Scientist: The target is the YdhG-like domain-containing protein from Lewinella sp. 4G2. Both chains are numbered straight through from their first residue.
Target: MLMLDQDQVLDEFYQRLPENQQVIALVLRELIHETLPEVKEKISWGSPFFNGKRNICYLWVPSKKNPNNAGELGICFNYAPDIEHGGYLDMADRTRYGCHYFNSAEEIDVEALRDILLKAWAR
Starting nanobody: EVQLVESGGGLVQAGGSLRLSCVASGITDGLKNLAWYRQPPGNERDWVATILPRSILYADSVKGRFTVSRDNAKNTLYLQMNSLEPEDTATYYCWDFLRNIWGQGTLVTVSS

Colleague: Every structure and effect discussed here is computed, none of it comes from a binding measurement, and whether any of these designs really binds is unknown.

Scientist: Take the first mutant: Pro53→Arg + Ala59→Pro + Phe97→Leu + Leu98→Val. In the CDR2 loop, Pro53 rests against target Glu30 and Ala59 just reaches target Glu19. In CDR3, Phe97 covers target Val27, while Leu98 lies against target Leu31 and Glu34 and its backbone hydrogen-bonds to target Arg114. What happens?

Colleague: Predicted affinity falls sharply, so the start remains the running best. The model finds no trustworthy placement for the mutant, leaving no new contacts to read. Losing the aromatic ring of Phe97 beside Val27 may contribute, but four mutations together can't be separated.

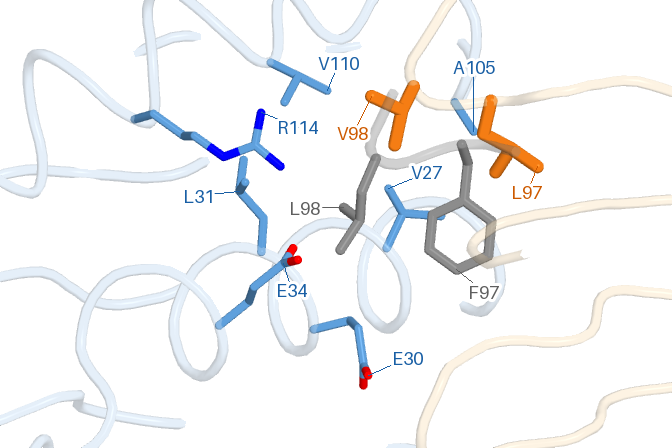
Leu98→Val and Phe97→Leu, with target Val27, Glu30, Leu31, Glu34, Ala105, Val110 and Arg114; old side chains are gray, new ones orange and target residues blue. The close-ups each come from a single predicted structure, whose polar contacts are dashed; only those that persist from model to model count as bonds in the text.

Scientist: Next, Asn33→Ser + Pro53→Ile + Phe97→Pro + Leu98→Lys. Asn33, in CDR1, only grazes target Glu30; the other three have the contacts just described. Does this mutant do any better?

Colleague: No, predicted affinity again falls sharply, and the start stands. The binding arrangement is too uncertain to interpret. Proline is smaller than phenylalanine and has no aromatic ring, so weaker cover over target Val27 is a plausible factor, though not an isolated one.

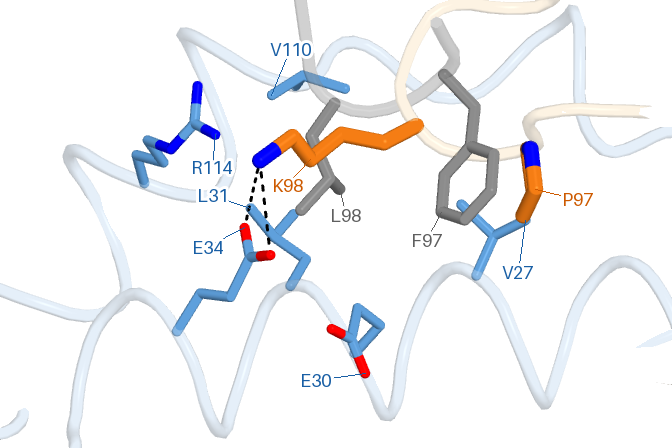
Leu98→Lys and Phe97→Pro, with target Val27, Glu30, Leu31, Glu34, Val110 and Arg114.

Scientist: Now Pro53→Asn + Ala59→Arg + Phe97→Arg. That alters the CDR2 contacts with target Glu30 and Glu19, and puts a charged chain where Phe97 meets target Val27.

Colleague: There is a sharp fall in predicted affinity, and nothing is carried forward. Once more, no reliable pose emerges. A charged arginine is probably a poor substitute for an aromatic ring against greasy Val27, but the two CDR2 mutations may share the blame.

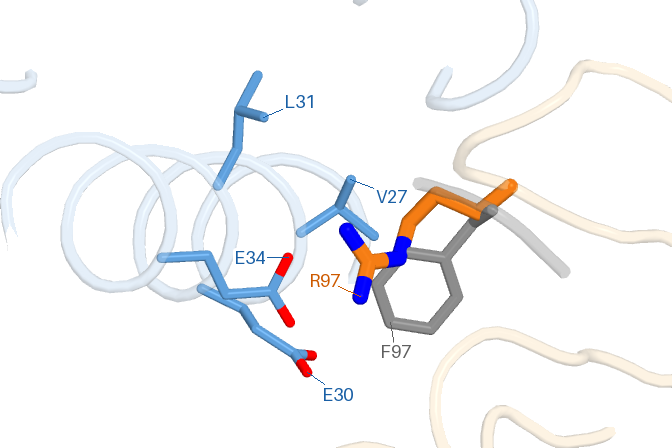
Phe97→Arg, with target Val27, Glu30, Leu31 and Glu34.

Scientist: What about Gly30→Pro + Leu31→Ile in CDR1, plus Ser55→Asn in CDR2? None of the three old residues holds a steady contact with the target.

Colleague: Predicted affinity rises, and all three mutations go into the running best. Asn55 now lightly meets target Leu26, while Pro30 and Ile31 still touch nothing steadily. Elsewhere, binder Asn33 settles against target Glu30 and binder Leu57 adds target Val23. Those gains may help, but the contacts don't show which mutation produces them.

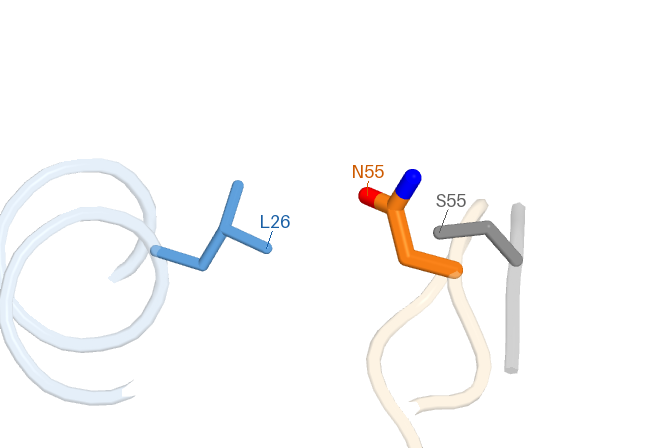
Ser55→Asn, with target Leu26.

Scientist: Then a single mutation, Tyr58→Ile. Tyr58 sits in CDR2 and makes only marginal contact with target Glu19.

Colleague: With this one change, predicted affinity rises, so Ile58 joins the running best. Its contact with Glu19 is just as marginal as before. The contacts don't explain the gain.

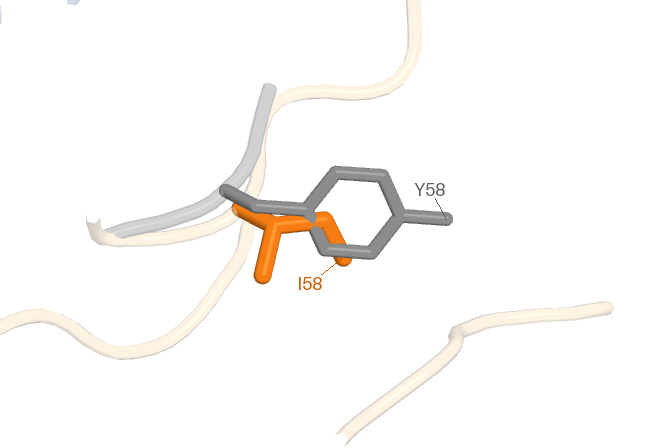
Tyr58→Ile, with no target residue close enough to be drawn.

Scientist: Consider Thr50→Pro + Ala59→Ser + Trp95→Ile. Thr50 brushes target Val23, Ala59 brushes target Glu19, and Trp95 in CDR3 lies across target Ala105 and Glu106.

Colleague: The running best is unchanged, because predicted affinity falls sharply. The mutant has no dependable modelled pose. Isoleucine is smaller than tryptophan and not aromatic, so lost cover over Ala105 and Glu106 is a likely contributor, unproven while three mutations travel together.

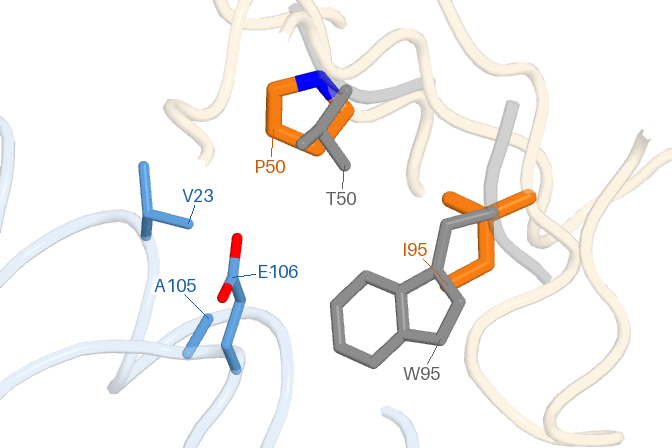
Trp95→Ile and Thr50→Pro, with target Val23, Ala105 and Glu106.

Scientist: Pro53→Ile comes alone this time. Pro53 still rests against target Glu30.

Colleague: Predicted affinity falls, though less severely than in the mutants with no clear pose, and Pro53 stays. Ile53 keeps only a faint contact with Glu30. An uncharged, greasy side chain has little to offer a glutamate, which may be why.

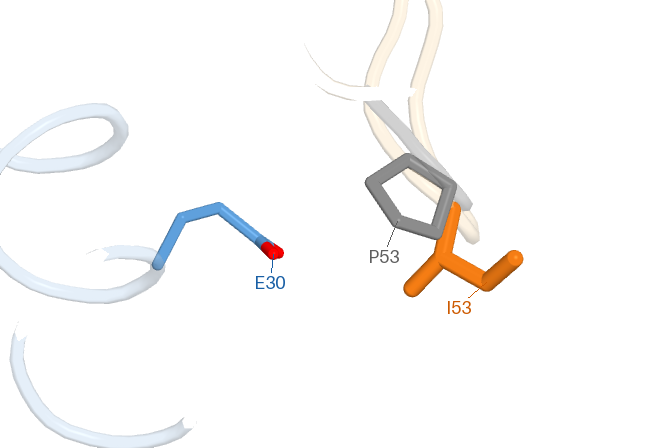
Pro53→Ile, with target Glu30.

Scientist: A broader CDR2 change follows, with one in CDR3: Leu52→Trp + Leu57→Asn + Ala59→Lys + Leu98→Asn. Leu52 touches target Leu26 and Glu30, Leu57 touches target Val23 and Leu26, Ala59 grazes target Glu19, and Leu98 keeps its contacts with target Leu31, Glu34 and Arg114.

Colleague: Predicted affinity drops sharply and none of the four is kept. The model gives no pose worth reading. Polar Asn57 would suit greasy Val23 and Leu26 less well than leucine, which could be part of the problem.

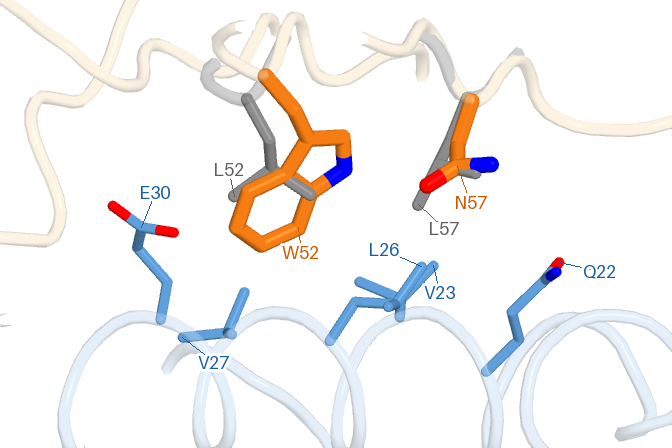
Leu52→Trp and Leu57→Asn laid onto the earlier design's pose, with target Gln22, Val23, Leu26, Val27 and Glu30.

Scientist: Next is Asn33→His + Ile58→Arg + Trp95→Tyr. Asn33 now sits against target Glu30, Ile58 grazes target Glu19, and Trp95 covers target Ala105 and Glu106.

Colleague: Predicted affinity falls, and the running best holds. Yet His33 reaches both Glu30 and Glu34, and binder Asn100 gains side-chain hydrogen bonds to the backbones of target Ile108 and Val110. Tyr95 keeps Glu106 but leaves Ala105, which binder Phe97 now touches; binder Asp60 loses its packing against Glu19. The contacts don't settle why the balance is unfavorable.

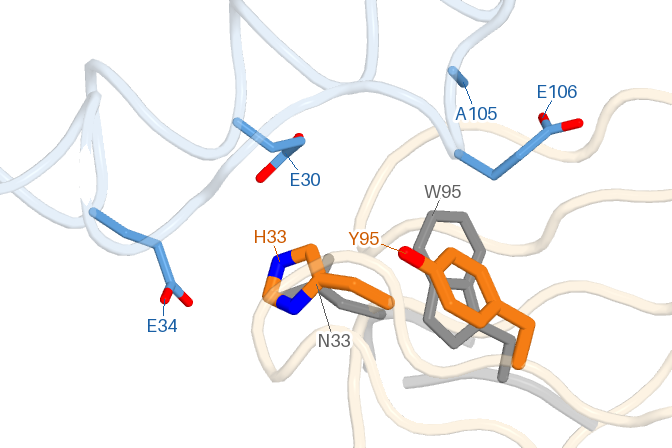
Asn33→His and Trp95→Tyr, with target Glu30, Glu34, Ala105 and Glu106.

Scientist: Now Asn33→Ser + Pro53→Ile + Arg54→Lys + Leu98→Lys. Asn33 and Pro53 both sit against target Glu30, Arg54 has no steady contact, and Leu98 meets target Leu31 and Glu34, with its backbone bonded to Arg114.

Colleague: This combination makes predicted affinity rise, and all four mutations are carried forward. Lys98 forms salt bridges with Glu30 and Glu34, Ser33 hydrogen-bonds to Glu30, and Ile53 packs there with a backbone hydrogen bond as well. Lys54 comes just within reach of Glu30. Binder Tyr37 loses a hydrogen bond to target Glu106. Lysine's positive charge between two glutamates is the likeliest help, though the mutations aren't separated.

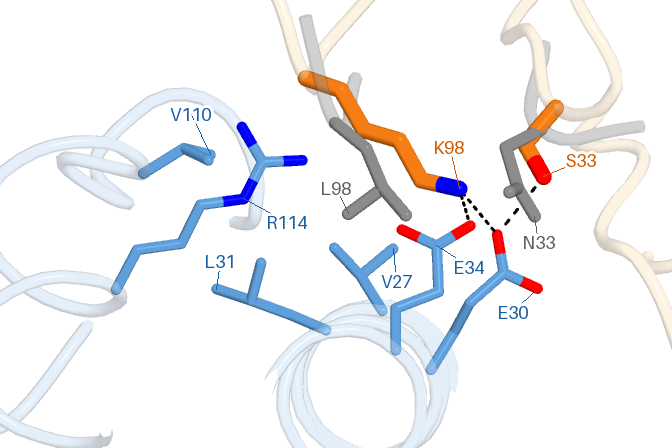
Leu98→Lys and Asn33→Ser, with target Val27, Glu30, Leu31, Glu34, Val110 and Arg114.

Scientist: Try Leu52→Ile + Ile53→Phe + Lys98→Trp on that background. Leu52 touches target Leu26 and Glu30, Ile53 holds Glu30, and Lys98 bridges Glu30 and Glu34.

Colleague: Predicted affinity falls sharply, so all three old residues stay. Trp98 lies against Glu30, Leu31 and Glu34, but without a charge it can't replace the salt bridges, a probable cost. Ile52 adds target Val27, Phe53 keeps only packing on Glu30, and Ser33 loses its hydrogen bond. A new salt bridge from binder Lys32 to Glu34 doesn't rescue the mutant.

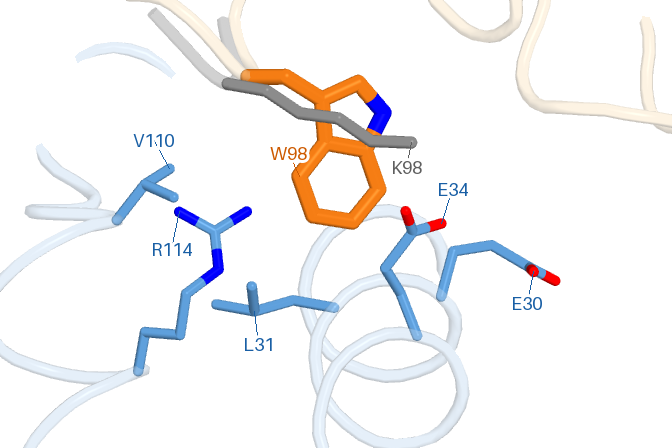
Lys98→Trp, with target Glu30, Leu31, Glu34, Val110 and Arg114.

Scientist: And Leu57→Arg + Ile58→Asn + Ala59→Lys? Leu57 now covers target Gln22, Val23 and Leu26, while Ile58 and Ala59 each skim Glu19.

Colleague: Despite new polar contacts, predicted affinity falls sharply and the running best stays put. Arg57 hydrogen-bonds to Gln22 and touches Glu19, Lys59 forms a salt bridge with Glu19, and Tyr37 regains its bond to Glu106. Arg57 gives up Val23 and Leu26, however, and losing that greasy contact may outweigh the gains.

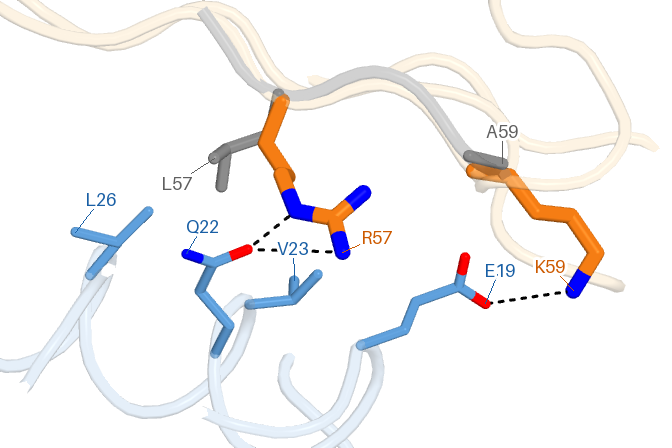
Leu57→Arg and Ala59→Lys, with target Glu19, Gln22, Val23 and Leu26.

Scientist: Here is an aromatic version: Leu52→Phe + Ile53→Val + Leu57→Tyr. The old residues are the same ones that hold target Leu26, Glu30, Gln22 and Val23.

Colleague: It brings a sharp fall in predicted affinity, with nothing kept. No convincing pose is found. The larger rings may not fit where the leucines do, but that is only an inference.

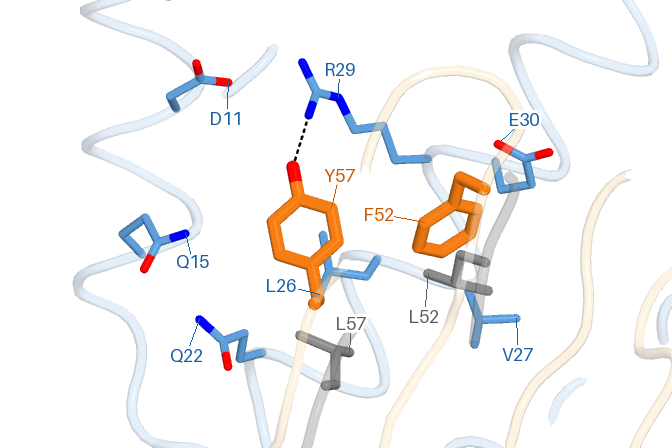
Leu52→Phe and Leu57→Tyr, with target Asp11, Gln15, Gln22, Leu26, Val27, Arg29 and Glu30.

Scientist: Suppose Leu52 is left alone: Ile53→Leu + Leu57→Phe + Ala59→Arg. Ile53 holds target Glu30, Leu57 covers Gln22, Val23 and Leu26, and Ala59 skims Glu19.

Colleague: Predicted affinity still falls sharply, and the running best survives. The modelled placement is again unreliable. Phe57 and Arg59 are both bulkier than what they replace, so crowding is possible, but no single mutation can be blamed.

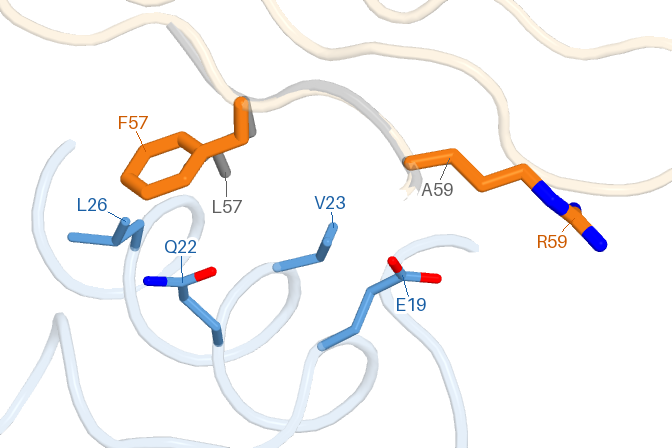
Leu57→Phe and Ala59→Arg laid onto the earlier design's pose, with target Glu19, Gln22, Val23 and Leu26.

Scientist: Asn55→Trp stands alone. Asn55 now packs against target Leu26.

Colleague: Predicted affinity holds about level, so Asn55 is retained. Trp55 keeps Leu26 and adds target Tyr14 and Gln15, and Tyr37 regains its hydrogen bond to Glu106. Why this broader contact brings no clear gain isn't evident from the contacts.

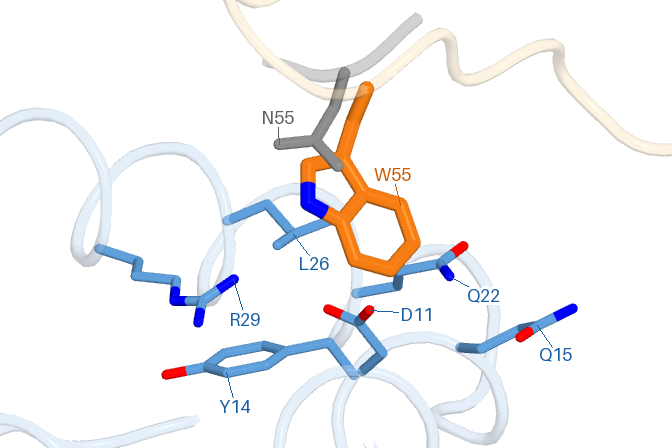
Asn55→Trp, with target Asp11, Tyr14, Gln15, Gln22, Leu26 and Arg29.

Scientist: What of Leu52→Tyr + Leu57→Val + Ile58→Asp + Lys98→Asn? It changes the contacts with target Leu26 and Glu30, the cover over Gln22 and Val23, the light touch on Glu19, and the salt bridges to Glu30 and Glu34.

Colleague: Predicted affinity falls sharply; none of these mutations is adopted. Asn98 has only a backbone hydrogen bond to Arg114, so losing lysine's charge probably hurts. Tyr52 keeps Leu26 and Glu30, but Val57 barely meets Gln22 and Leu26, and Asp58 has no steady contact. Ile53 loses its backbone bond and Asn55 its packing, while Phe97 gains Glu30.

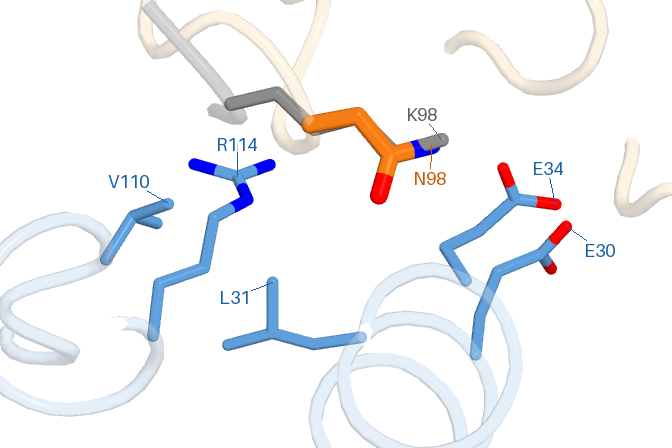
Lys98→Asn, with target Glu30, Leu31, Glu34, Val110 and Arg114.

Scientist: Then Leu52→Ile + Leu57→Thr + Ala59→Ile, again at the CDR2 positions facing target Leu26, Glu30, Gln22, Val23 and Glu19.

Colleague: Predicted affinity falls sharply, leaving the running best as it was. The pose can't be trusted. Thr57 is smaller and more polar than leucine, a likely handicap beside Val23 and Leu26, though it isn't tested alone.

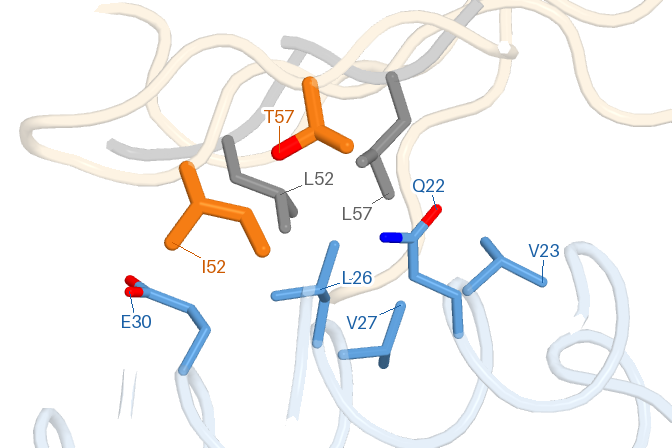
Leu52→Ile and Leu57→Thr, with target Gln22, Val23, Leu26, Val27 and Glu30.

Scientist: How about Ile53→Asp + Ala59→Ile + Phe97→Leu? Ile53 holds target Glu30, Ala59 skims Glu19, and Phe97 covers Val27.

Colleague: Predicted affinity falls sharply, and the mutant is set aside without a credible pose. Asp53 would bring negative charge towards Glu30, a plausible source of repulsion, but the other two mutations may matter too.

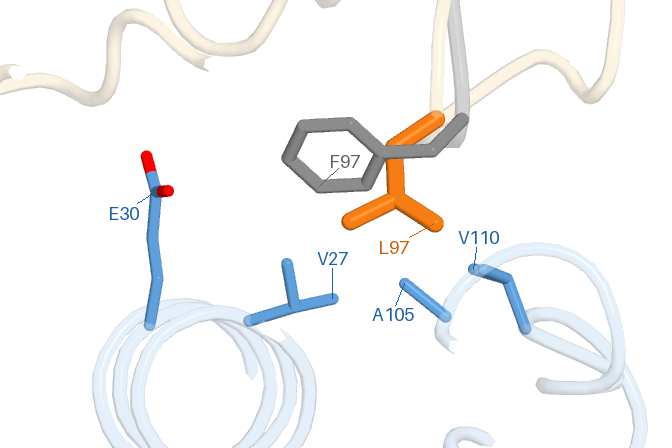
Phe97→Leu, with target Val27, Glu30, Ala105 and Val110.

Scientist: So which design finishes on top?

Colleague: The one carrying Gly30→Pro, Leu31→Ile, Asn33→Ser, Pro53→Ile, Arg54→Lys, Ser55→Asn, Tyr58→Ile and Leu98→Lys. Its predicted affinity is far above the start's, and its modelled interface is confident.
Final nanobody: EVQLVESGGGLVQAGGSLRLSCVASGITDPIKSLAWYRQPPGNERDWVATILIKNILIADSVKGRFTVSRDNAKNTLYLQMNSLEPEDTATYYCWDFKRNIWGQGTLVTVSS

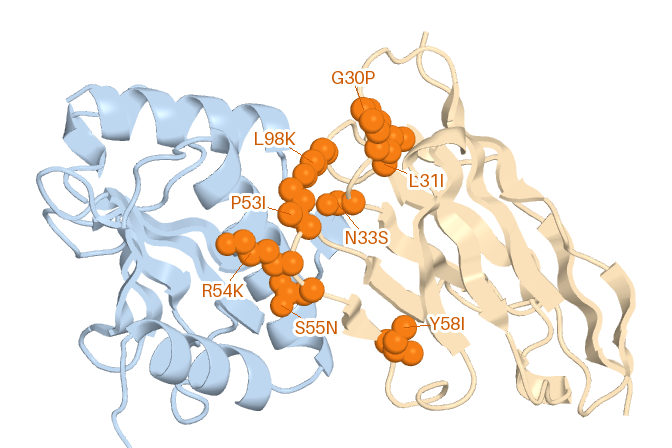
The whole final complex, with the target pale blue, the binder pale orange and the side chains that differ from the start as orange spheres.

Scientist: What does this target want from a binder?

Colleague: The predictions favor greasy side chains over its greasy helix residues and positive charge near its glutamates. Leu52 and Leu57 serve Leu26, with Leu57 also covering Val23; every replacement tried at either position lowers predicted affinity, always in company. Phe97 on Val27 and Trp95 on Ala105 and Glu106 look worth keeping for the same reason, with the same doubt.

At position 98, lysine suits Glu30 and Glu34. Tryptophan and asparagine there both accompany sharp falls, yet lysine also appears in a mutant that falls sharply alongside Pro97, so it may need the right surroundings. Ser33 can add a hydrogen bond to Glu30. Ile53 depends on context: alone it lowers predicted affinity, but it belongs to a combination that raises it.

Ile58 has the clearest support, from a single mutation, although its contacts don't say why. Position 55 tolerates asparagine or tryptophan. Ala59 is best left alone, since every replacement tried there, small or large, belongs to a mutant that falls. Avoid adding acids near Glu19, Glu30 or Glu34, and don't trade greasy contact for polar contact on the assumption that more bonds mean higher predicted affinity.